# Mutating a nanobody against PTS sugar transporter subunit IIA

The target was PTS sugar transporter subunit IIA from Eisenbacteria bacterium.

Target sequence: MTAMTLGTAPIGYDLSLCIPNLKAKGKESALAEMVSAAHLAGAIREPDLLLELLRVRERVGSTALGKGVAIPSARSVTVLAPRLVLGRTARGIEWGAADGHPVTLIFMALAPGEWREEAFHGLIARAAAVARLQRNRHRLLSAPSPEAVAEVLRGASA

Starting nanobody, numbered sequentially along the chain: QVQLVESGGGLVQAGGSLRLSCTASGRTSDRYFSAWFRQAPGKERDRVSAIDLDDGSTWYHDSVKGRFTISRDNAKNTVYLQMNSLKPEDTAVYYCAALDWSLIPPYGPEFYWGQGTQVTVSS

The predicted pose of the binder on its target:
Amino acid sequence: MTAMTLGTAPIGYDLSLCIPNLKAKGKESALAEMVSAAHLAGAIREPDLLLELLRVRERVGSTALGKGVAIPSARSVTVLAPRLVLGRTARGIEWGAADGHPVTLIFMALAPGEWREEAFHGLIARAAAVARLQRNRHRLLSAPSPEAVAEVLRGASA
Amino acid sequence: QVQLVESGGGLVQAGGSLRLSCTASGRTSDRYFSAWFRQAPGKERDRVSAIDLDDGSTWYHDSVKGRFTISRDNAKNTVYLQMNSLKPEDTAVYYCAALDWSLIPPYGPEFYWGQGTQVTVSS
Repeated sequence: MTAMTLGTAPIGYDLSLCIPNLKAKGKESALAEMVSAAHLAGAIREPDLLLELLRVRERVGSTALGKGVAIPSARSVTVLAPRLVLGRTARGIEWGAADGHPVTLIFMALAPGEWREEAFHGLIARAAAVARLQRNRHRLLSAPSPEAVAEVLRGASA
Repeated sequence: QVQLVESGGGLVQAGGSLRLSCTASGRTSDRYFSAWFRQAPGKERDRVSAIDLDDGSTWYHDSVKGRFTISRDNAKNTVYLQMNSLKPEDTAVYYCAALDWSLIPPYGPEFYWGQGTQVTVSS
């Protein structure tokens, strides 16, 4: 099964989905903007349903990890192939992070409904592993293009 | 897993001081944020103070600013809360909590909690 797009991730990790300057000013609109981008890219169907699933997950507890990073996630039949969608905003968005920092990097992790729990957790863990290193966060925030973002993610995934 | 043990609570007169300690053990290398919460009877657990374990930046609830000081000793895996000018309304169980990068993301950025230590301030 070949689902590679960019980087070294073998399981459909599509790093070309990047919104380098999110227009959204809040969490709800940021999720909607990122879902719309994934829909336009052909990664999902039923964007309104997927958005509701993401909102439900946020209501259980904030997906903000701290240090300006959030990893909203859903495993759903509405997801056609596994995707990691990167959203970026210099302005910062309130996400209810435990450390009080507004979110500037969003790794939206989307998996098809038939995926096993462990595989879904692995997709999320890959995003978290990238985000935990300050140099990766800095490089992603300062990357001048989607291609530069892909290079950072490829190098961080090596 | 991070295990957190609080100590230093007790009974003290109003105006007095206490120093709480929170010692972390187990896999502590990925711990990046720590906080003190308190819960008075019949009330929700409130965040009192917090510290970023990487850069040392701090946060204080308005009700304790100028009276409480959070600090860390990373070599001892310990976070402290120095509580001065204590008031009866500071009476609560104080909990230490932490965040750790090694958490599996679906379990989220949820705090790990200690067992709590009682602080009682008499008038």

All structures and changes in binding described here were computed, not measured.

## Design 1: Y32V, F33K, L99I

In CDR1, Tyr32 hydrogen-bonded to the backbone of target Leu65 and lay against Lys67, while Phe33 rested on target Ala98 and Asp99. The binder's Leu99, in CDR3, only grazed target Leu65 and Ala98. Under Y32V, F33K and L99I, the predicted interface became much weaker. The nanobody could no longer be placed reliably, and the mutations were dropped. Removing both aromatic rings may have cost too much packing, but no single mutation could be blamed.

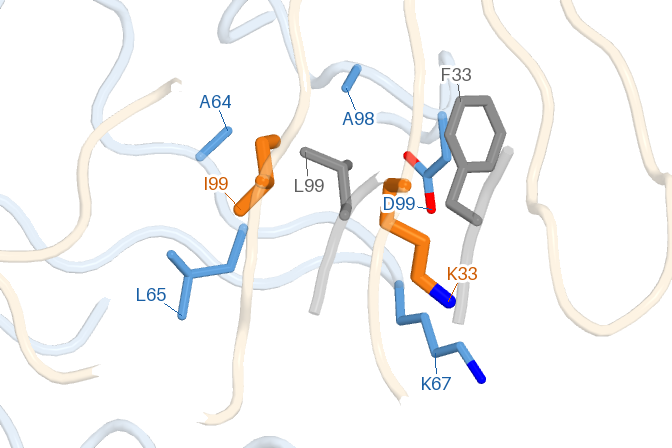
F33K and L99I near target Leu65, Lys67, Ala98 and Asp99, with old side chains in gray, new ones in orange and target residues in blue. The close-ups each come from a single predicted structure, whose polar contacts are dashed; the description keeps to bonds found in a majority of the models.

## Design 2: P105S

Pro105, in CDR3, sat against Ile124 on a target helix. The computed effect of P105S was strongly favorable, and this became the best design so far. Serine itself only brushed His121 and Ile124, but packing appeared elsewhere: binder Pro106 against target Phe120, Pro109 against Thr63, and framework Arg47 against Ala98. Replacing the rigid proline probably let the loop settle more closely onto the target.

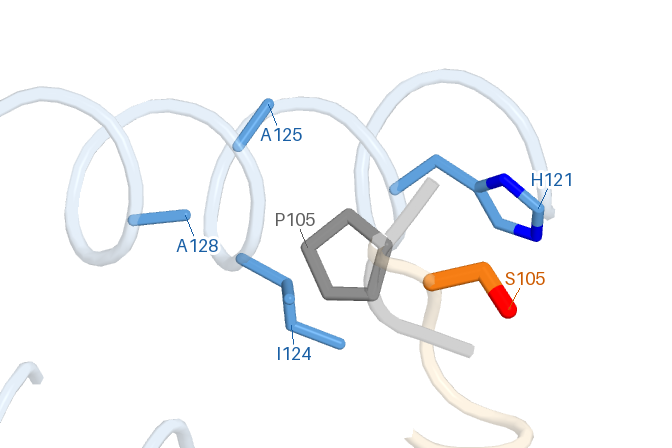
P105S beside target His121, Ile124 and Ala128.

## Design 3: Y107K

Tyr107, in CDR3, hydrogen-bonded to target Glu117 and, through its backbone, to target Arg57. With Y107K, the nanobody was expected to bind more tightly, and the mutation was kept. The backbone bond survived, while the bond to Glu117 disappeared. A positive charge near that glutamate might have helped, but no salt bridge was seen, so the contacts did not explain the gain.

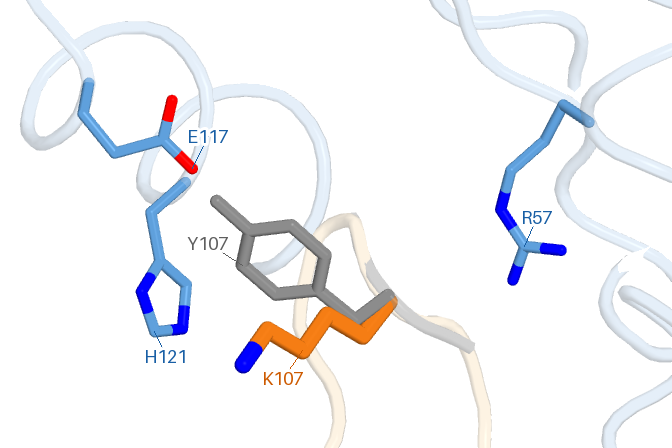
Y107K with target Arg57, Glu117 and His121.

## Design 4: S105N

The binder's Ser105 made only glancing contact with target His121 and Ile124. In the prediction, S105N seemed to hurt binding badly, so serine stayed. Asparagine pressed more fully against His121 but no longer reached Ile124. The larger side chain may have shifted the loop from its preferred position on the helix.

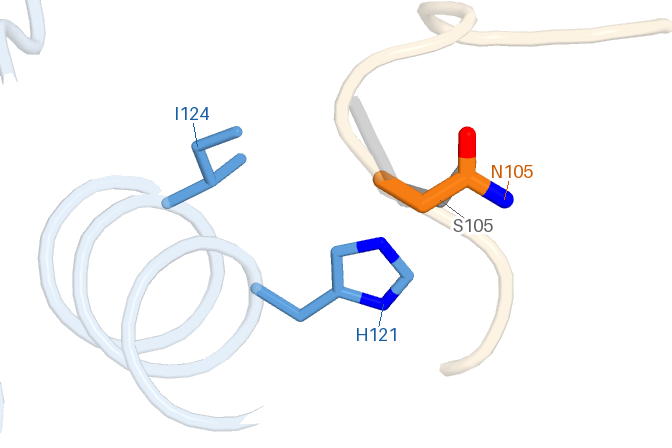
S105N beside target His121 and Ile124.

## Design 5: F33V, I104L, K107Y

Binder Phe33 covered target Ala98 and Asp99. In CDR3, Ile104 lay against target Leu65 and Ala128 with a backbone hydrogen bond to His121, and the backbone of Lys107 bonded to Arg57. Under F33V, I104L and K107Y, the modelled interface weakened sharply, and none was retained.

Val33 kept only Asp99, Leu104 kept only Leu65, and Tyr107 held the backbone bond. Binder Trp59 gained contact with target Asp99 and Gly100, and Arg47 bonded to the backbone of target Ala97, but these did not compensate. Thinner packing and the reversal of Y107K could both have contributed.

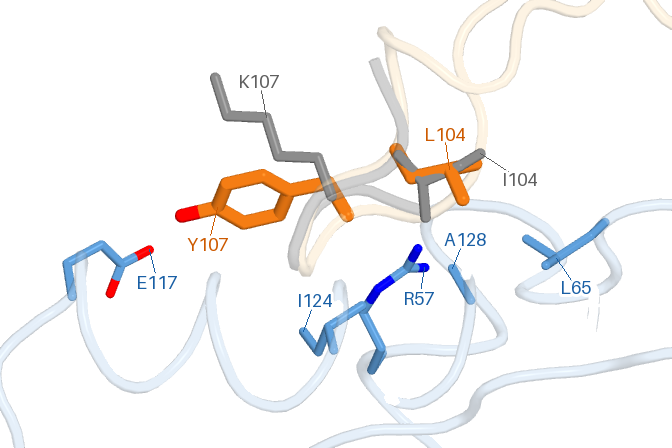
I104L and K107Y among target Arg57, Leu65, Glu117, Ile124 and Ala128.

## Design 6: D54N

Asp54, in CDR2, formed a salt bridge with Lys67 on a target loop. The predicted effect of D54N was strongly unfavorable, and it was discarded. No dependable binding position emerged. Asparagine has nearly the shape of aspartate without its charge, which suggested that the charge was what mattered.

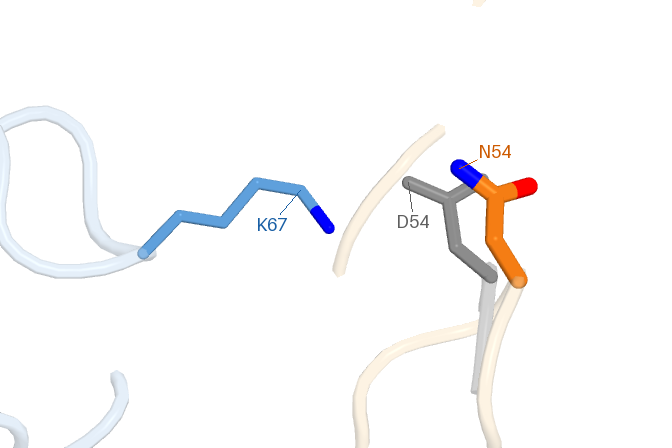
D54N next to target Lys67.

## Design 7: F33N

The ring of binder Phe33 leaned on target Ala98 and Asp99. With F33N alone, the nanobody was expected to bind less tightly, and phenylalanine remained. Asparagine lost Ala98 and scarcely reached Asp99, although neighboring Tyr32 gained packing against target Leu65. A short polar side chain was probably a poor cover for the alanine's methyl group.

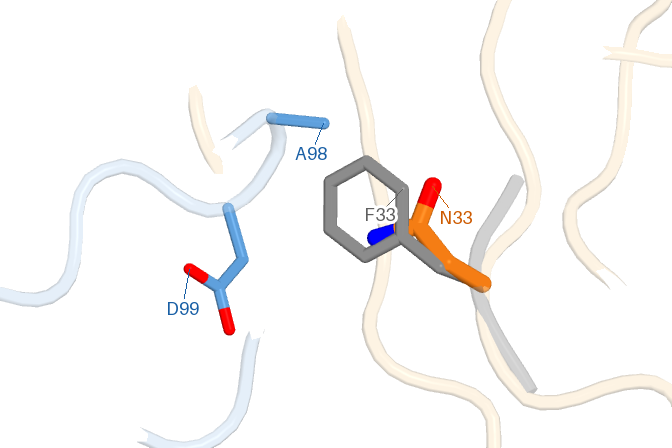
F33N facing target Ala98 and Asp99.

## Design 8: G108W

Gly108, in CDR3, lightly touched target Arg57. G108W appeared to do serious harm to predicted binding and was not kept. Yet tryptophan made a backbone hydrogen bond to Arg57 and lay against target Leu65, Ile71, Ile124 and Ala128, so the contacts alone did not account for the loss. The loop may have needed backbone angles that glycine adopts easily, or the indole may have crowded the site.

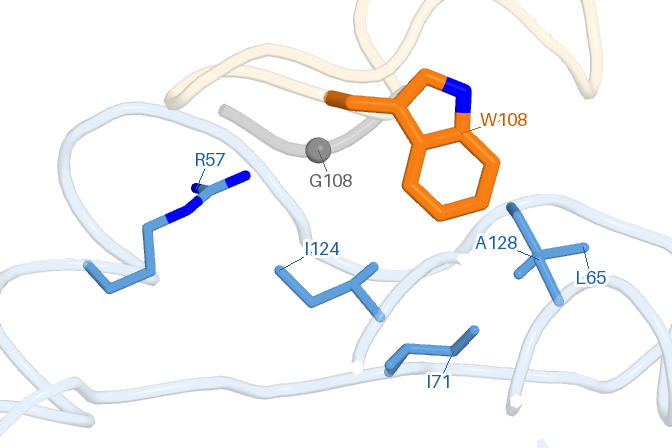
G108W among target Arg57, Leu65, Ile71, Ile124 and Ala128.

## Design 9: S105W

This design returned to binder Ser105, at the edge of target His121 and Ile124. Under S105W, the computed interface became far weaker, and serine was again retained. Tryptophan found no lasting contact, and packing was lost between binder Ile104 and target Ala128, Pro106 and Phe120, and Arg47 and Ala98. Since serine also beat proline and asparagine, a small side chain that left the backbone free seemed best able to seat the loop.

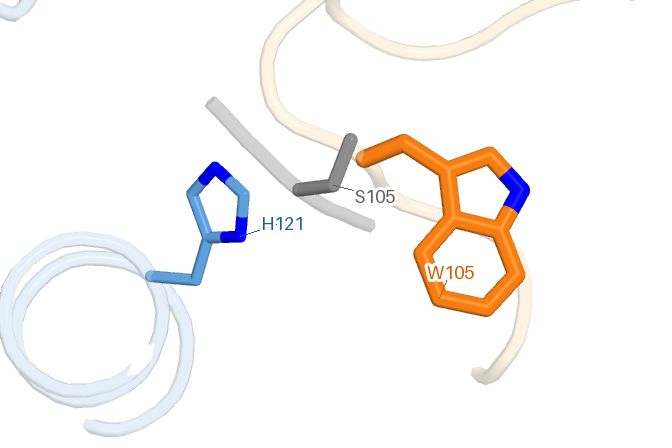
S105W near target His121.

## Design 10: D54Y

The carboxylate of binder Asp54 paired with target Lys67. The modelled effect of D54Y was heavily unfavorable, and aspartate stayed. The nanobody's position on the target became uncertain. An aromatic ring can interact with a lysine, but here it apparently replaced the negative charge no better than asparagine had.

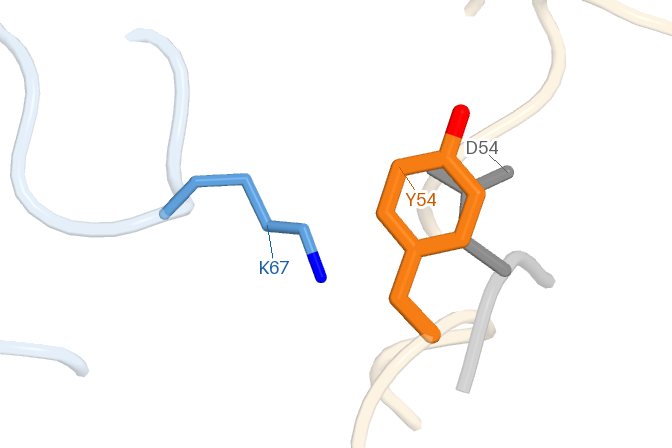
D54Y next to target Lys67.

## Design 11: D54Y, P106S, K107Q

Besides the bridge from binder Asp54 to target Lys67, this design involved Pro106, which nestled against target Phe120, His121 and Ile124. The backbones of both Pro106 and Lys107 bonded to target Arg57. With D54Y, P106S and K107Q, the nanobody was expected to bind far less tightly, and all were dropped. No trustworthy complex was obtained. D54Y had done as much alone, so the result said little about the CDR3 mutations.

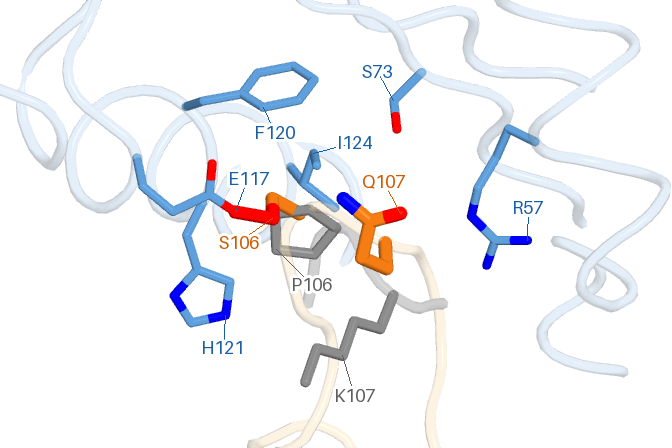
P106S and K107Q with target Arg57, Glu117, Phe120, His121 and Ile124.

## Design 12: D52S

Asp52, in CDR2, also formed a salt bridge with target Lys67, but sat close to the like charge of target Asp99. D52S seemed to damage predicted binding severely and was set aside. The modelling gave no settled arrangement of the two proteins. Any relief from repulsion was presumably outweighed by losing the bridge, so Lys67 appeared to need both aspartates.

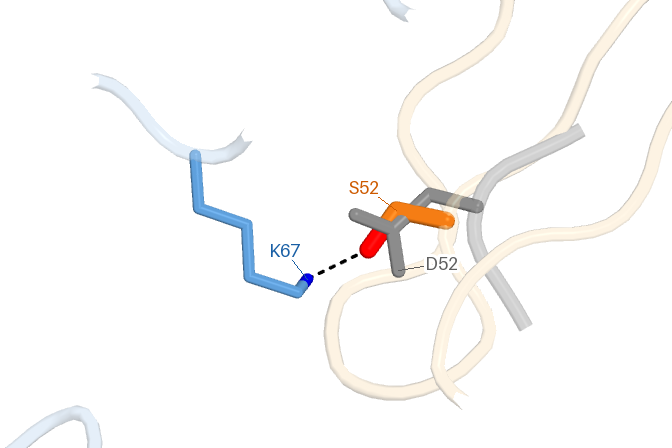
D52S next to target Lys67.

## Design 13: Y32F, F33Y, P109I

Binder Tyr32 bonded to the backbone of target Leu65 and flanked Lys67, Phe33 met Ala98 and Asp99, and Pro109 in CDR3 lay against Thr63 and Leu65. Under Y32F, F33Y and P109I, the predicted interface became much weaker, and the best design so far stood. Again the binder could not be positioned with confidence. Losing the Tyr32 hydroxyl or the proline's constraint on the loop could have been responsible, as could the hydroxyl added at position 33.

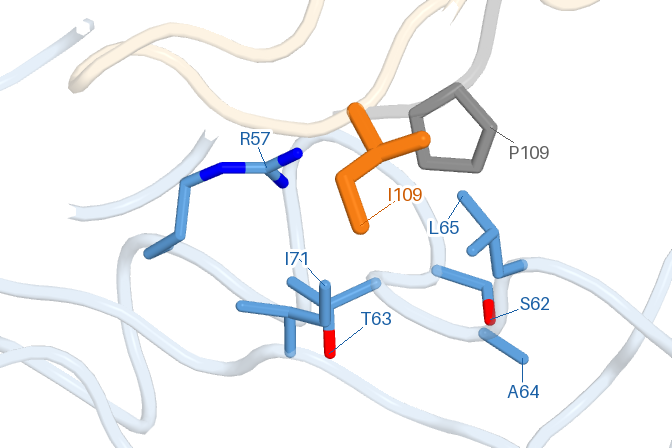
P109I near target Arg57, Thr63, Ala64 and Leu65.

## Design 14: D30N, F33L, F111W

Asp30, in CDR1, formed a salt bridge with target Arg132. Binder Phe33 contacted target Ala98 and Asp99, and Phe111 in CDR3 also touched Ala98. The computed effect of D30N, F33L and F111W was favorable, making this the best design so far.

Asn30 held Arg132 through a hydrogen bond, Leu33 kept both Ala98 and Asp99, and Trp111 stayed on Ala98. Binder Tyr32 added packing against target Leu65, and Trp59 against Asp99 and Gly100. The fit around these target loops may have improved, although the same additions had appeared in designs 5 and 7 without a net benefit. No mutation could be credited individually.

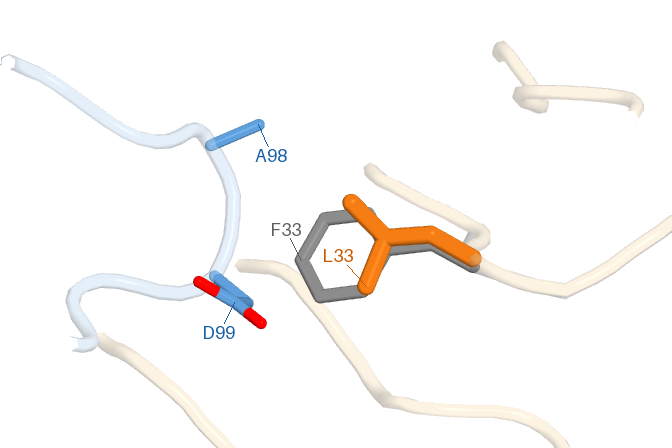
F33L facing target Ala98 and Asp99.

## Design 15: R31I

Arg31, in CDR1, had no persistent contact with the target. With R31I, the nanobody was expected to bind more tightly, and the mutation was carried forward. Isoleucine made no stable contact either, leaving no direct explanation. Removing a positive charge from a loop that approached target Lys67 and Arg132 might have helped indirectly.

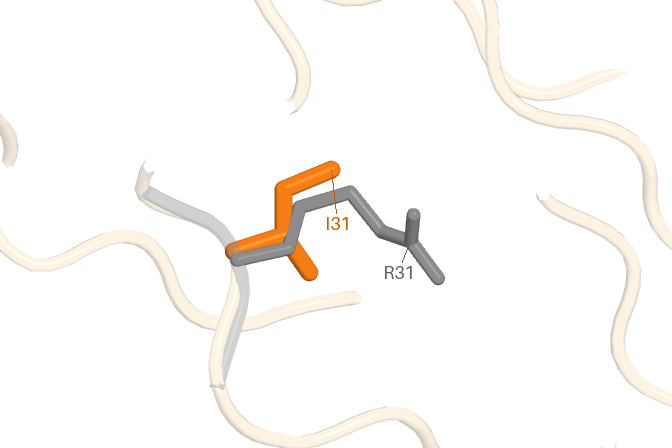
R31I, with no target residue close enough to be drawn.

## Design 16: I104L

Binder Ile104 sat between target Leu65 and Ala128. In the model, I104L seemed to hurt binding, so isoleucine stayed. Leucine kept Leu65 but lost Ala128, as in design 5. The two side chains are equal in size, so isoleucine's branch close to the backbone probably fitted better between the target's loop and helix.

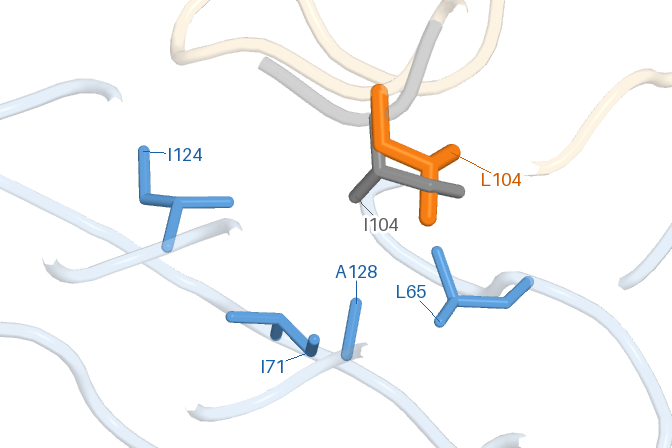
I104L among target Leu65, Ile71, Ile124 and Ala128.

## What the predictions favor against this target

The best overall was design 15, carrying D30N, R31I, F33L, P105S, Y107K and F111W. Its interface was modelled with confidence, and its predicted binding was far better than that of the starting nanobody.

Final sequence: QVQLVESGGGLVQAGGSLRLSCTASGRTSNIYLSAWFRQAPGKERDRVSAIDLDDGSTWYHDSVKGRFTISRDNAKNTVYLQMNSLKPEDTAVYYCAALDWSLISPKGPEWYWGQGTQVTVSS

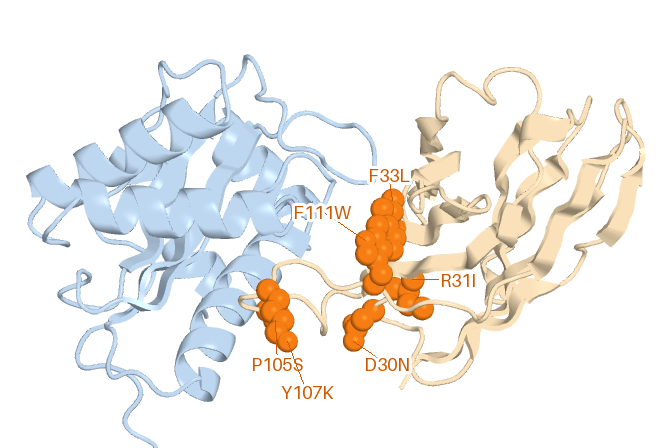
The final complex, with the target in pale blue, the binder in pale orange and the side chains that differ from the start as orange spheres.

The predictions favored negative charge at binder positions 52 and 54, paired with target Lys67. Target Arg132 was less demanding, since neutral Asn30 served within an improved combination. Binder Trp101, never mutated, lay against both basic residues, and Tyr32 held the backbone of target Leu65.

The target loop from Ala97 to Gly100 appeared to suit a fairly large hydrophobic side chain, leucine or phenylalanine, at binder position 33. Trp59, Trp111 and the backbone-directed hydrogen bonds of Arg47 completed that patch.

In CDR3, the models preferred isoleucine at 104 against target Leu65 and Ala128, serine at 105, lysine over tyrosine at 107, and glycine at 108. Binder Pro106 covered target Phe120, His121 and Ile124, and Pro109 covered Thr63 and Leu65, though neither was tested alone. Away from direct contact, isoleucine was preferred to arginine at binder position 31.

The predictions argued against neutralizing either CDR2 aspartate, putting a short polar residue at 33, swapping Ile104 for leucine, or adding bulk at 105 or 108, even where that bulk made more contact with the target.